The binder in this story covers a patch of a DsrE family protein from Acidithiobacillus where an exposed loop runs alongside short stretches of helix. The patch offers both hydrophobic side chains and open backbone groups. The binder is a nanobody, numbered sequentially along its chain. All structures and changes in binding here come from computation, and none has been checked by experiment.

Target: MHWTILIKSHPDAHGNPVLQGLRVAAAACADGVEISLFLAEEAALLALHTEALSERQRVHHDLMAEIQELGVAIHVIGFEWLQEAKGQTLRPGIQIASMKTLVRQMKLSDQVITL

Starting nanobody: EVQLVESGGGLVQAGGSLRLSCAASGSISSINQMGWYRQAPGKQRVVVASIHNDDLKLYSNSVKGRFTISRDNAKNTVYLQMNSLKPEDTAVYYCWLQLGNGKLYWGQGTQVTVSS

This is the structural model for those sequences.
């Protein structure tokens, strides 16, 4: 069983949808679901290595590291514009992906969750 | 099942050069990315460079123009050429590798010390 989780919301968005998506990934992975997680739009900022994090964003990064250890593949879409705008590196293990890669994974998935 | 061994660290005077190597061994099917991060005493880890598929290379602003990352695919080895070294580059340097299945592996680190 394979799920695709697409997170697009800003890390500081009301209701903390990033956290909800990461928690779903962790719980589903613990139940033996294969997870492909995609960070896009404003959520793509979470893929960057940065020293200036809000407390909420630090929690996001800690949970991202945890699910990577569980075998969840984390991808970023649109990194090229982020690199040009921010001049920053990626966090270790984040994979650069295209929209084509996202569509392919969605077609192979039993569930697609967007937050 | 994958081991990473860094080498090439040491003591160098400011303005000098060092070349770090990180050799991967074990059960290696394919590699998505390799990279280097460093941790100075009392500081957080900083990713300094990474190399991805299609030979895409990323650098932090603090090392851009001075450091060069490269890889030898036949040897599963990543290199970091460090030129124009400054005392602020003093740190333990760690490599990492991500296999095609997404699994991450981390090296034990090599010390780089840049004296003024």
């Amino acid at each position: 069983m394979h799920w695709t989780i697409l997170i697009k919301s800003h890390p500081d968005a009301h209701g903390n949808p990033v956290l909800q998506g990461l928690r779903v990934a962790a719980a589903a992975c613990a139940d033996g679901v294969e997870i492909s997680l995609f960070l896009a739009e404003e959520a793509a900022l979470l893929a960057l290595h940065t020293e200036a994090l809000s407390e909420r964003q630090r929690v996001h990064h800690d949970l991202m590291a945890e699910i990577q250890e569980l075998g969840v593949a984390i991808h970023v879409i649109g990194f090229e514009w982020l690199q040009e705008a921010k001049g920053q590196t990626l966090r270790p293990g984040i994979q650069i992906a295209s929209m084509k890669t996202l569509v392919r994974q969605m077609k192979l998935s039993d569930q697609v969750i967007t937050l | 099942e994958v081991q990473l061994v860094e080498s090439g660290g040491g003591l160098v005077q400011a303005g000098g050069s060092l070349r770090l190597s990180c050799a991967a061994s074990g059960s290696i099917s394919s590699i998505n990315q390799m990279g280097w991060y460093r941790q100075a005493p009392g500081k957080q880890r900083v990713v300094v460079a990474s190399i991805h598929n299609d030979d895409l290379k990323l650098y932090s602003n603090s090392v851009k123009g001075r450091f060069t990352i490269s890889r030898d695919n036949a040897k599963n080895t990543v290199y970091l050429q460090m030129n124009s070294l400054k005392p602020e580059d003093t740190a333990v340097y760690y490599c990492w590798l991500q296999l095609g299945n997404g699994k991450l592996y981390w090296g034990q680190g090599t010390q780089v010390t840049v004296s003024s």

Each step makes substitutions in the best nanobody so far, called the parent.

## Step 1: Shorter amides

The Q33N, Q98N, K103R variant is predicted to bind far less avidly than the parent. In the parent, Gln33 (CDR1) and Gln98 (CDR3) hydrogen-bond to the backbone of the target's Gly93, and Gln33 also reaches its Ile94. Lys103 has no steady partner. Shortening both amides may put that backbone out of reach, but the variant has no reliable pose to check.

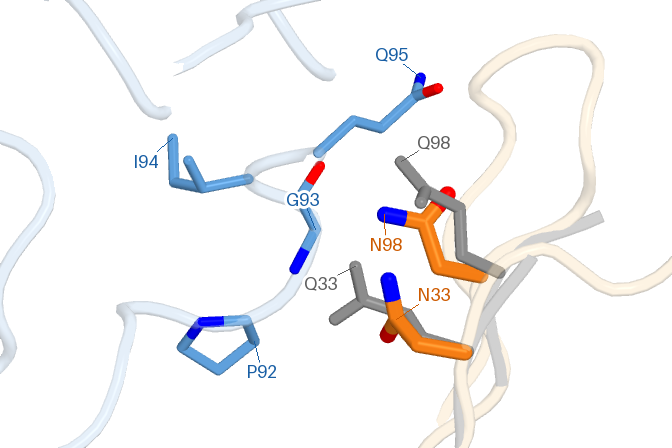
Q33N and Q98N overlaid on the parent's pose near target residues Pro92 to Gln95, with old side chains gray, new ones orange and the target blue. Dashes in these pictures mark polar contacts in a single prediction; the text goes by what most predictions agree on, which may be fewer bonds.

## Step 2: A larger ring in CDR2

With H52Y and N101S, predicted affinity falls sharply. The parent's His52 only grazes the target's Leu90 and Ile94, and Asn101 makes no lasting contact. The variant cannot be placed with confidence, and these sparse contacts don't explain why.

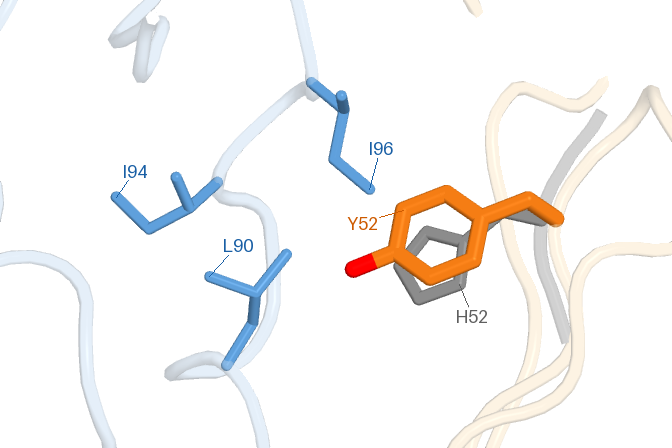
H52Y overlaid on the parent's pose beside the target's Leu90, Ile94 and Ile96.

## Step 3: Proline in CDR3

Introducing H52Y, G100P and N101S is expected to lower binding greatly, again with no dependable pose. The parent's Gly100 has no steady contact to lose. Proline restricts the backbone, but the other two substitutions fared badly without it.

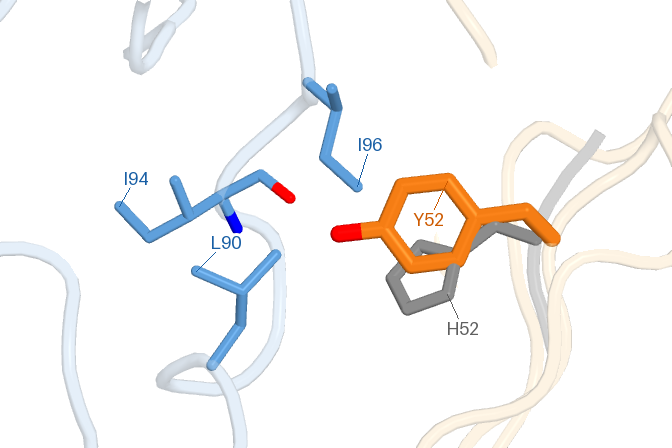
H52Y near the target's Leu90, Ile94 and Ile96, laid onto the parent's pose.

## Step 4: Positions 52, 98 and 100

The H52Y, Q98N, G100P variant is predicted to bind much more weakly. Only Gln98 had a firm contact, with the target's Gly93. Without a trustworthy pose, a shorter amide, a bigger ring and a stiffer loop all remain possible causes.

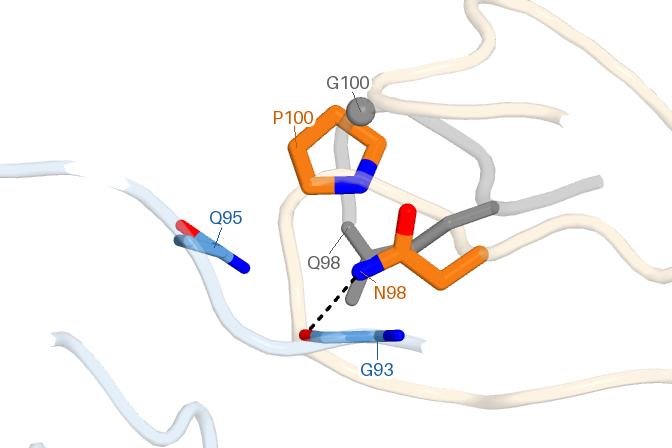
Q98N and G100P with the target's Gly93 and Gln95.

## Step 5: All three CDRs

For Q33N, H52Y and G100P, computed affinity is greatly diminished and the pose is uncertain. The parent's bonds from Gln33 to the target's Gly93 and Ile94 may be at risk, though every variant with the other two substitutions has also fared poorly so far.

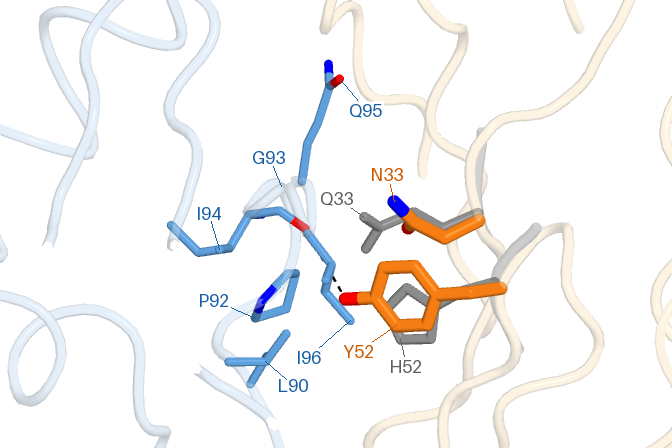
Q33N and H52Y beside the target's Leu90 and Pro92 to Ile96.

## Step 6: Serine and arginine

Introducing Y59S and Q98R should, by prediction, weaken binding severely. The parent's Tyr59 merely brushes the target's Thr89, while Gln98 sits against its Gly93. A long, charged arginine may not fit there, but no convincing pose emerges to show it.

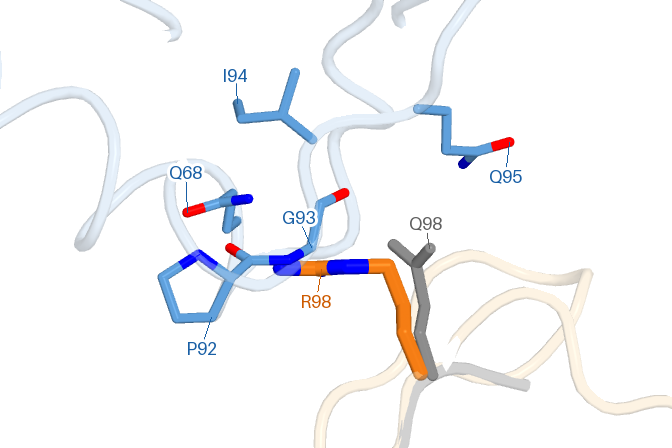
Q98R laid onto the parent's pose near the target's Gln68 and Pro92 to Gln95.

## Step 7: Tyrosine, asparagine and methionine

The H52Y, Q98N, L104M variant is predicted to bind more avidly, and it becomes the parent. Where histidine hardly touched, Tyr52 packs against the target's Leu90 and Ile96 and hydrogen-bonds to its Ile94 backbone. Asn98 still rests on the target's Gly93 but moves its hydrogen bond to Gln95. Flexible Met104 keeps leucine's contacts with the target's Pro92 and Gly93 and extends to Gln68.

The target's Gln95 also gains packing from the binder's Asn32 and bonds from the backbone of Leu99 and Gly100. The binder's Gln33 gives up its Ile94 bond and its packing on Gly93. Step 4 shared two of these substitutions, so their context evidently matters.

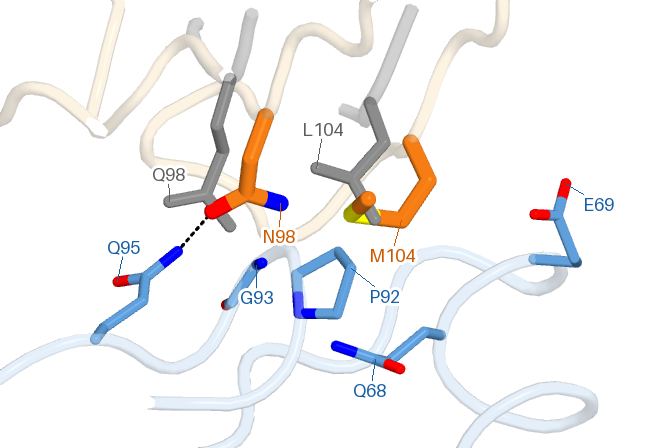
L104M and Q98N with the target's Gln68, Glu69, Pro92, Gly93 and Gln95.

## Step 8: Leucine back at 104

With Q33N, N101S and M104L, predicted affinity drops steeply and the pose becomes unreliable. The parent's Gln33 bonds to the target's Gly93 and its Met104 reaches Gln68, while Asn101 scarcely touches anything. Shorter side chains could lose those contacts, but none is tested alone.

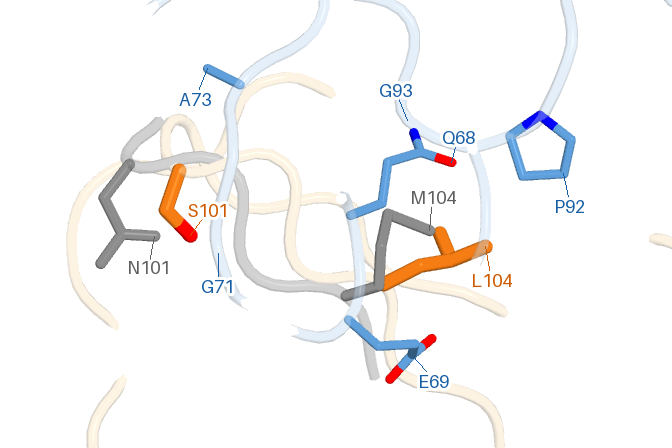
M104L and N101S overlaid on the parent's pose near the target's Gln68, Gly71, Pro92 and Gly93.

## Step 9: Two CDR3 glycines

Introducing G100S and G102N is expected to lower binding. Asn102 turns a glancing contact into packing on the target's Gly71, Val72 and Ala73, plus a bond to the Gly71 backbone. However, binder positions 99 and 100 lose their backbone bonds to the target's Gln95, and Met104 leaves Gln68. The loop may need glycine's freedom to hold those contacts.

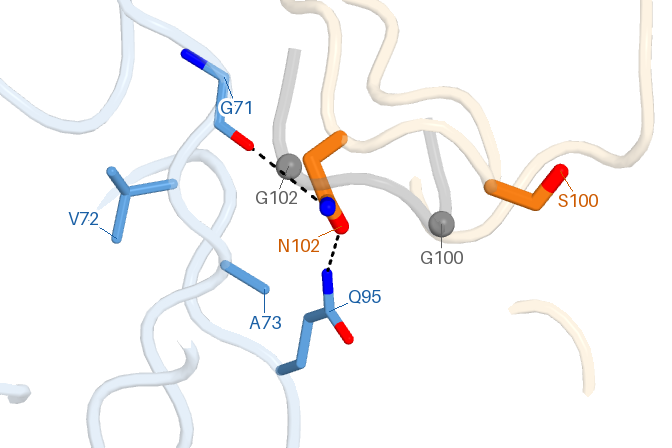
G102N and G100S with the target's Gly71, Val72, Ala73 and Gln95.

## Step 10: The edge of the interface

The D54N, N101S variant is predicted to bind more tightly, and both substitutions carry forward into the new parent. Binder position 54 loses a negative charge but has no steady contact before or after. Ser101, like the asparagine, only skims the target around Gly71 and Ala73. The contacts don't account for the gain.

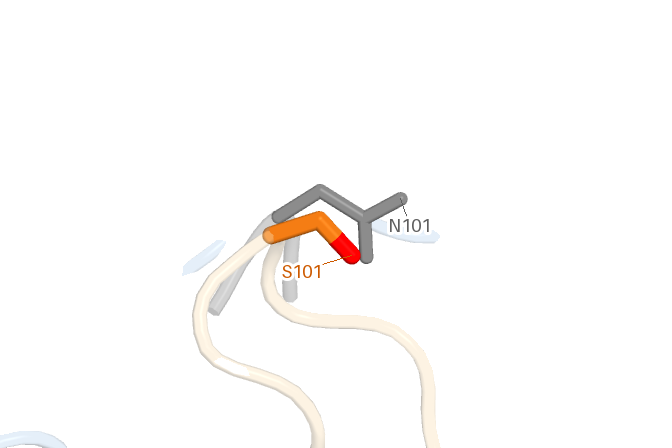
N101S, with no target residue close enough to be drawn.

## Step 11: Aspartate, proline and arginine

For N53D, G100P and K103R, modelled affinity is much reduced. Binder position 53 stays clear of the target, and Arg103 loses lysine's faint touch on the target's Glu69 and Gly71. Pro100 keeps the backbone bond to the target's Gln95, but Asn98 loses its own. The binder's Leu56 and Met104 also come away from Phe79 and Gln68, and new packing of its Asn61 on the target's Gly87 apparently cannot compensate.

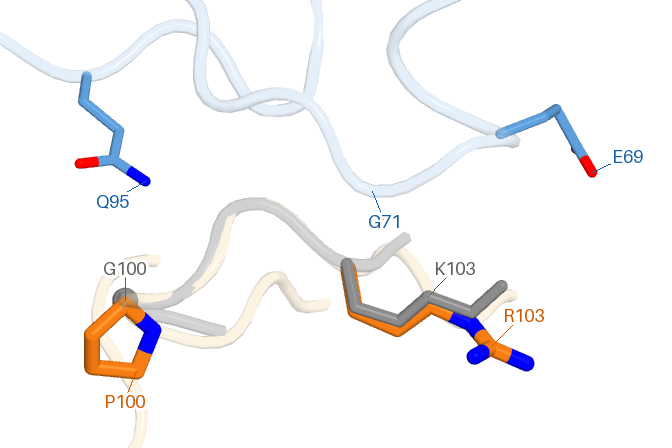
G100P and K103R with the target's Glu69, Gly71 and Gln95.

## Step 12: Proline and arginine as a pair

Introducing just G100P and K103R is also predicted to lower binding greatly, so the previous drop does not require N53D. Pro100 again holds the target's Gln95, but Asn98 switches to the Gly93 backbone. The binder's Asn32 leaves Gln95 and its Leu56 leaves Phe79, suggesting a shift that spreads beyond CDR3.

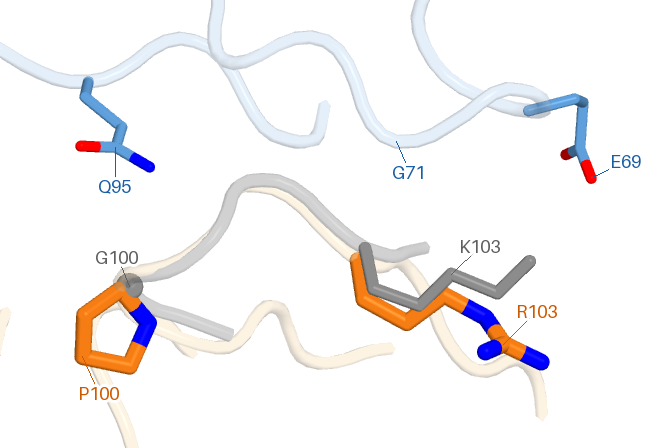
G100P and K103R near the target's Glu69, Gly71 and Gln95.

## Step 13: Positions 33, 103 and 104

The Q33N, K103R, M104L variant is expected to bind about as well as the parent, which stays in place. Asn33 bonds to the target's Ile94 backbone instead of Gly93, Leu104 packs only on Pro92, and Arg103 stays peripheral. The binder's Gly100 and Trp106 lose bonds to the target's Gln95 and Glu69.

The contacts don't explain why this is tolerated when step 8 was not. Still, arginine being accepted here makes proline the likelier culprit in steps 11 and 12.

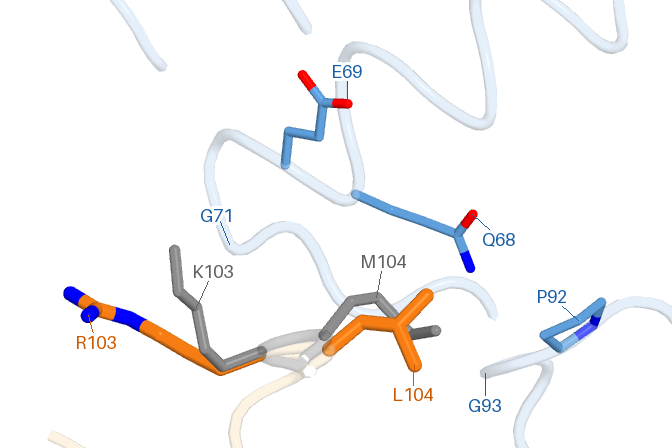
M104L and K103R with the target's Gln68, Glu69, Gly71, Pro92 and Gly93.

## Step 14: Aromatics and an acid

With L56F, L58Y and G100D, expected affinity is far lower, and no pose is credible. Both parent leucines in CDR2 pack on the target's Phe79, and Leu58 also meets its Leu90. Rings may crowd that spot, or aspartate may disturb the CDR3 backbone beside the target's Gln95.

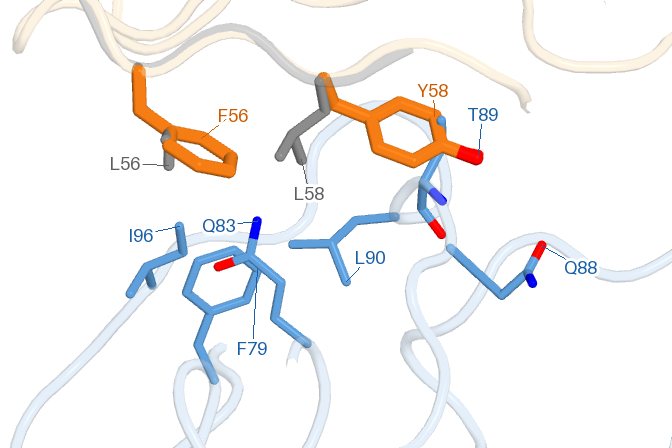
L58Y and L56F laid onto the parent's pose near the target's Phe79, Gln83, Leu90 and Ile96.

## Step 15: Tryptophan at 52

Introducing N32D, Y52W and K103Q is predicted to cut binding sharply, leaving the pose unresolved. Tryptophan is bulkier than Tyr52 and lacks its hydroxyl, a likely partner for the target's Ile94 backbone. Asp32 brings a charge to where asparagine packed on the target's Gln95, while Lys103 had little contact to lose. Their shares of the loss cannot be separated.

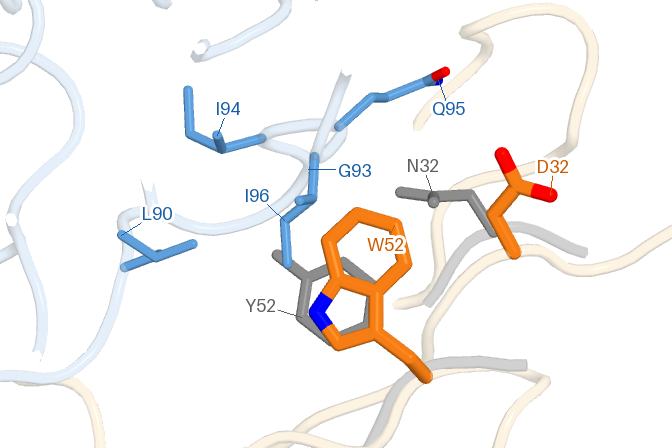
Y52W and N32D overlaid on the parent's pose beside the target's Leu90 and Gly93 to Ile96.

## Step 16: Starting residues at 52 and 98

The Y52H, N98Q variant is predicted to bind less avidly. His52 loses tyrosine's contacts with the target's Ile94 and Ile96, and Gln98 bonds to Gly93 instead of Gln95. The binder's Gln33 regains its starting contacts, but Asn32 and Leu99 let go of Gln95, and Leu56 of Phe79. This supports Tyr52 and Asn98 as a pair, without isolating either.

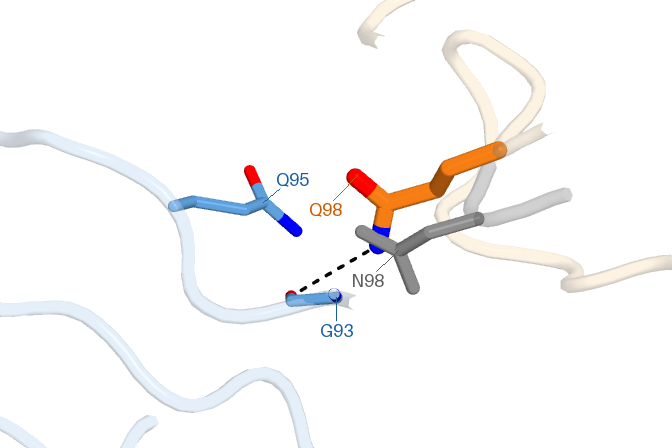
N98Q with the target's Gly93 and Gln95.

## What the target wants

The best design comes from step 10 and carries H52Y, D54N, Q98N, N101S and L104M. It has a confidently modelled interface and is predicted to bind far better than the starting nanobody.

Final nanobody: EVQLVESGGGLVQAGGSLRLSCAASGSISSINQMGWYRQAPGKQRVVVASIYNNDLKLYSNSVKGRFTISRDNAKNTVYLQMNSLKPEDTAVYYCWLNLGSGKMYWGQGTQVTVSS

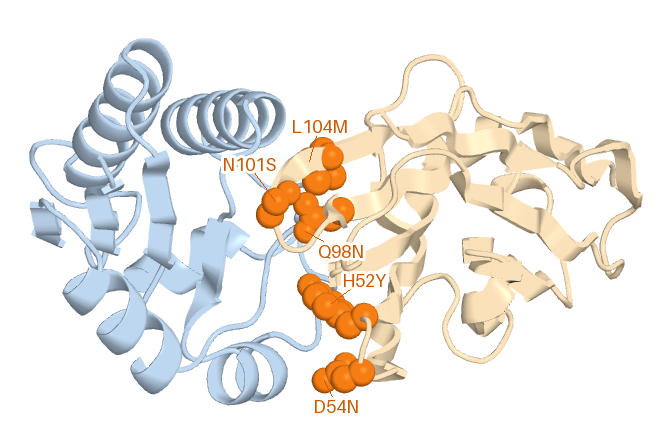
The final complex, with the target pale blue, the binder pale orange and the side chains that differ from the start as orange spheres.

The predictions favor hydrophobic cover for the target's Pro92, supplied by the binder's Val47, Trp96, Met104 and Trp106, with leucines at 56 and 58 against the target's Phe79. They also favor neutral hydrogen-bonding partners along the target's loop: Gln33 for the Gly93 backbone, Tyr52 for the Ile94 backbone, and Asn98 with the backbone of Leu99 and Gly100 for Gln95. Binder positions 33 and 104 can accept asparagine and leucine in some company.

Glycine looks safest at binder position 100, since every variant replacing it is predicted to bind worse. Arginine at 98, tryptophan at 52 and aromatics at 56 and 58 also call for caution, though each was tried only alongside other substitutions.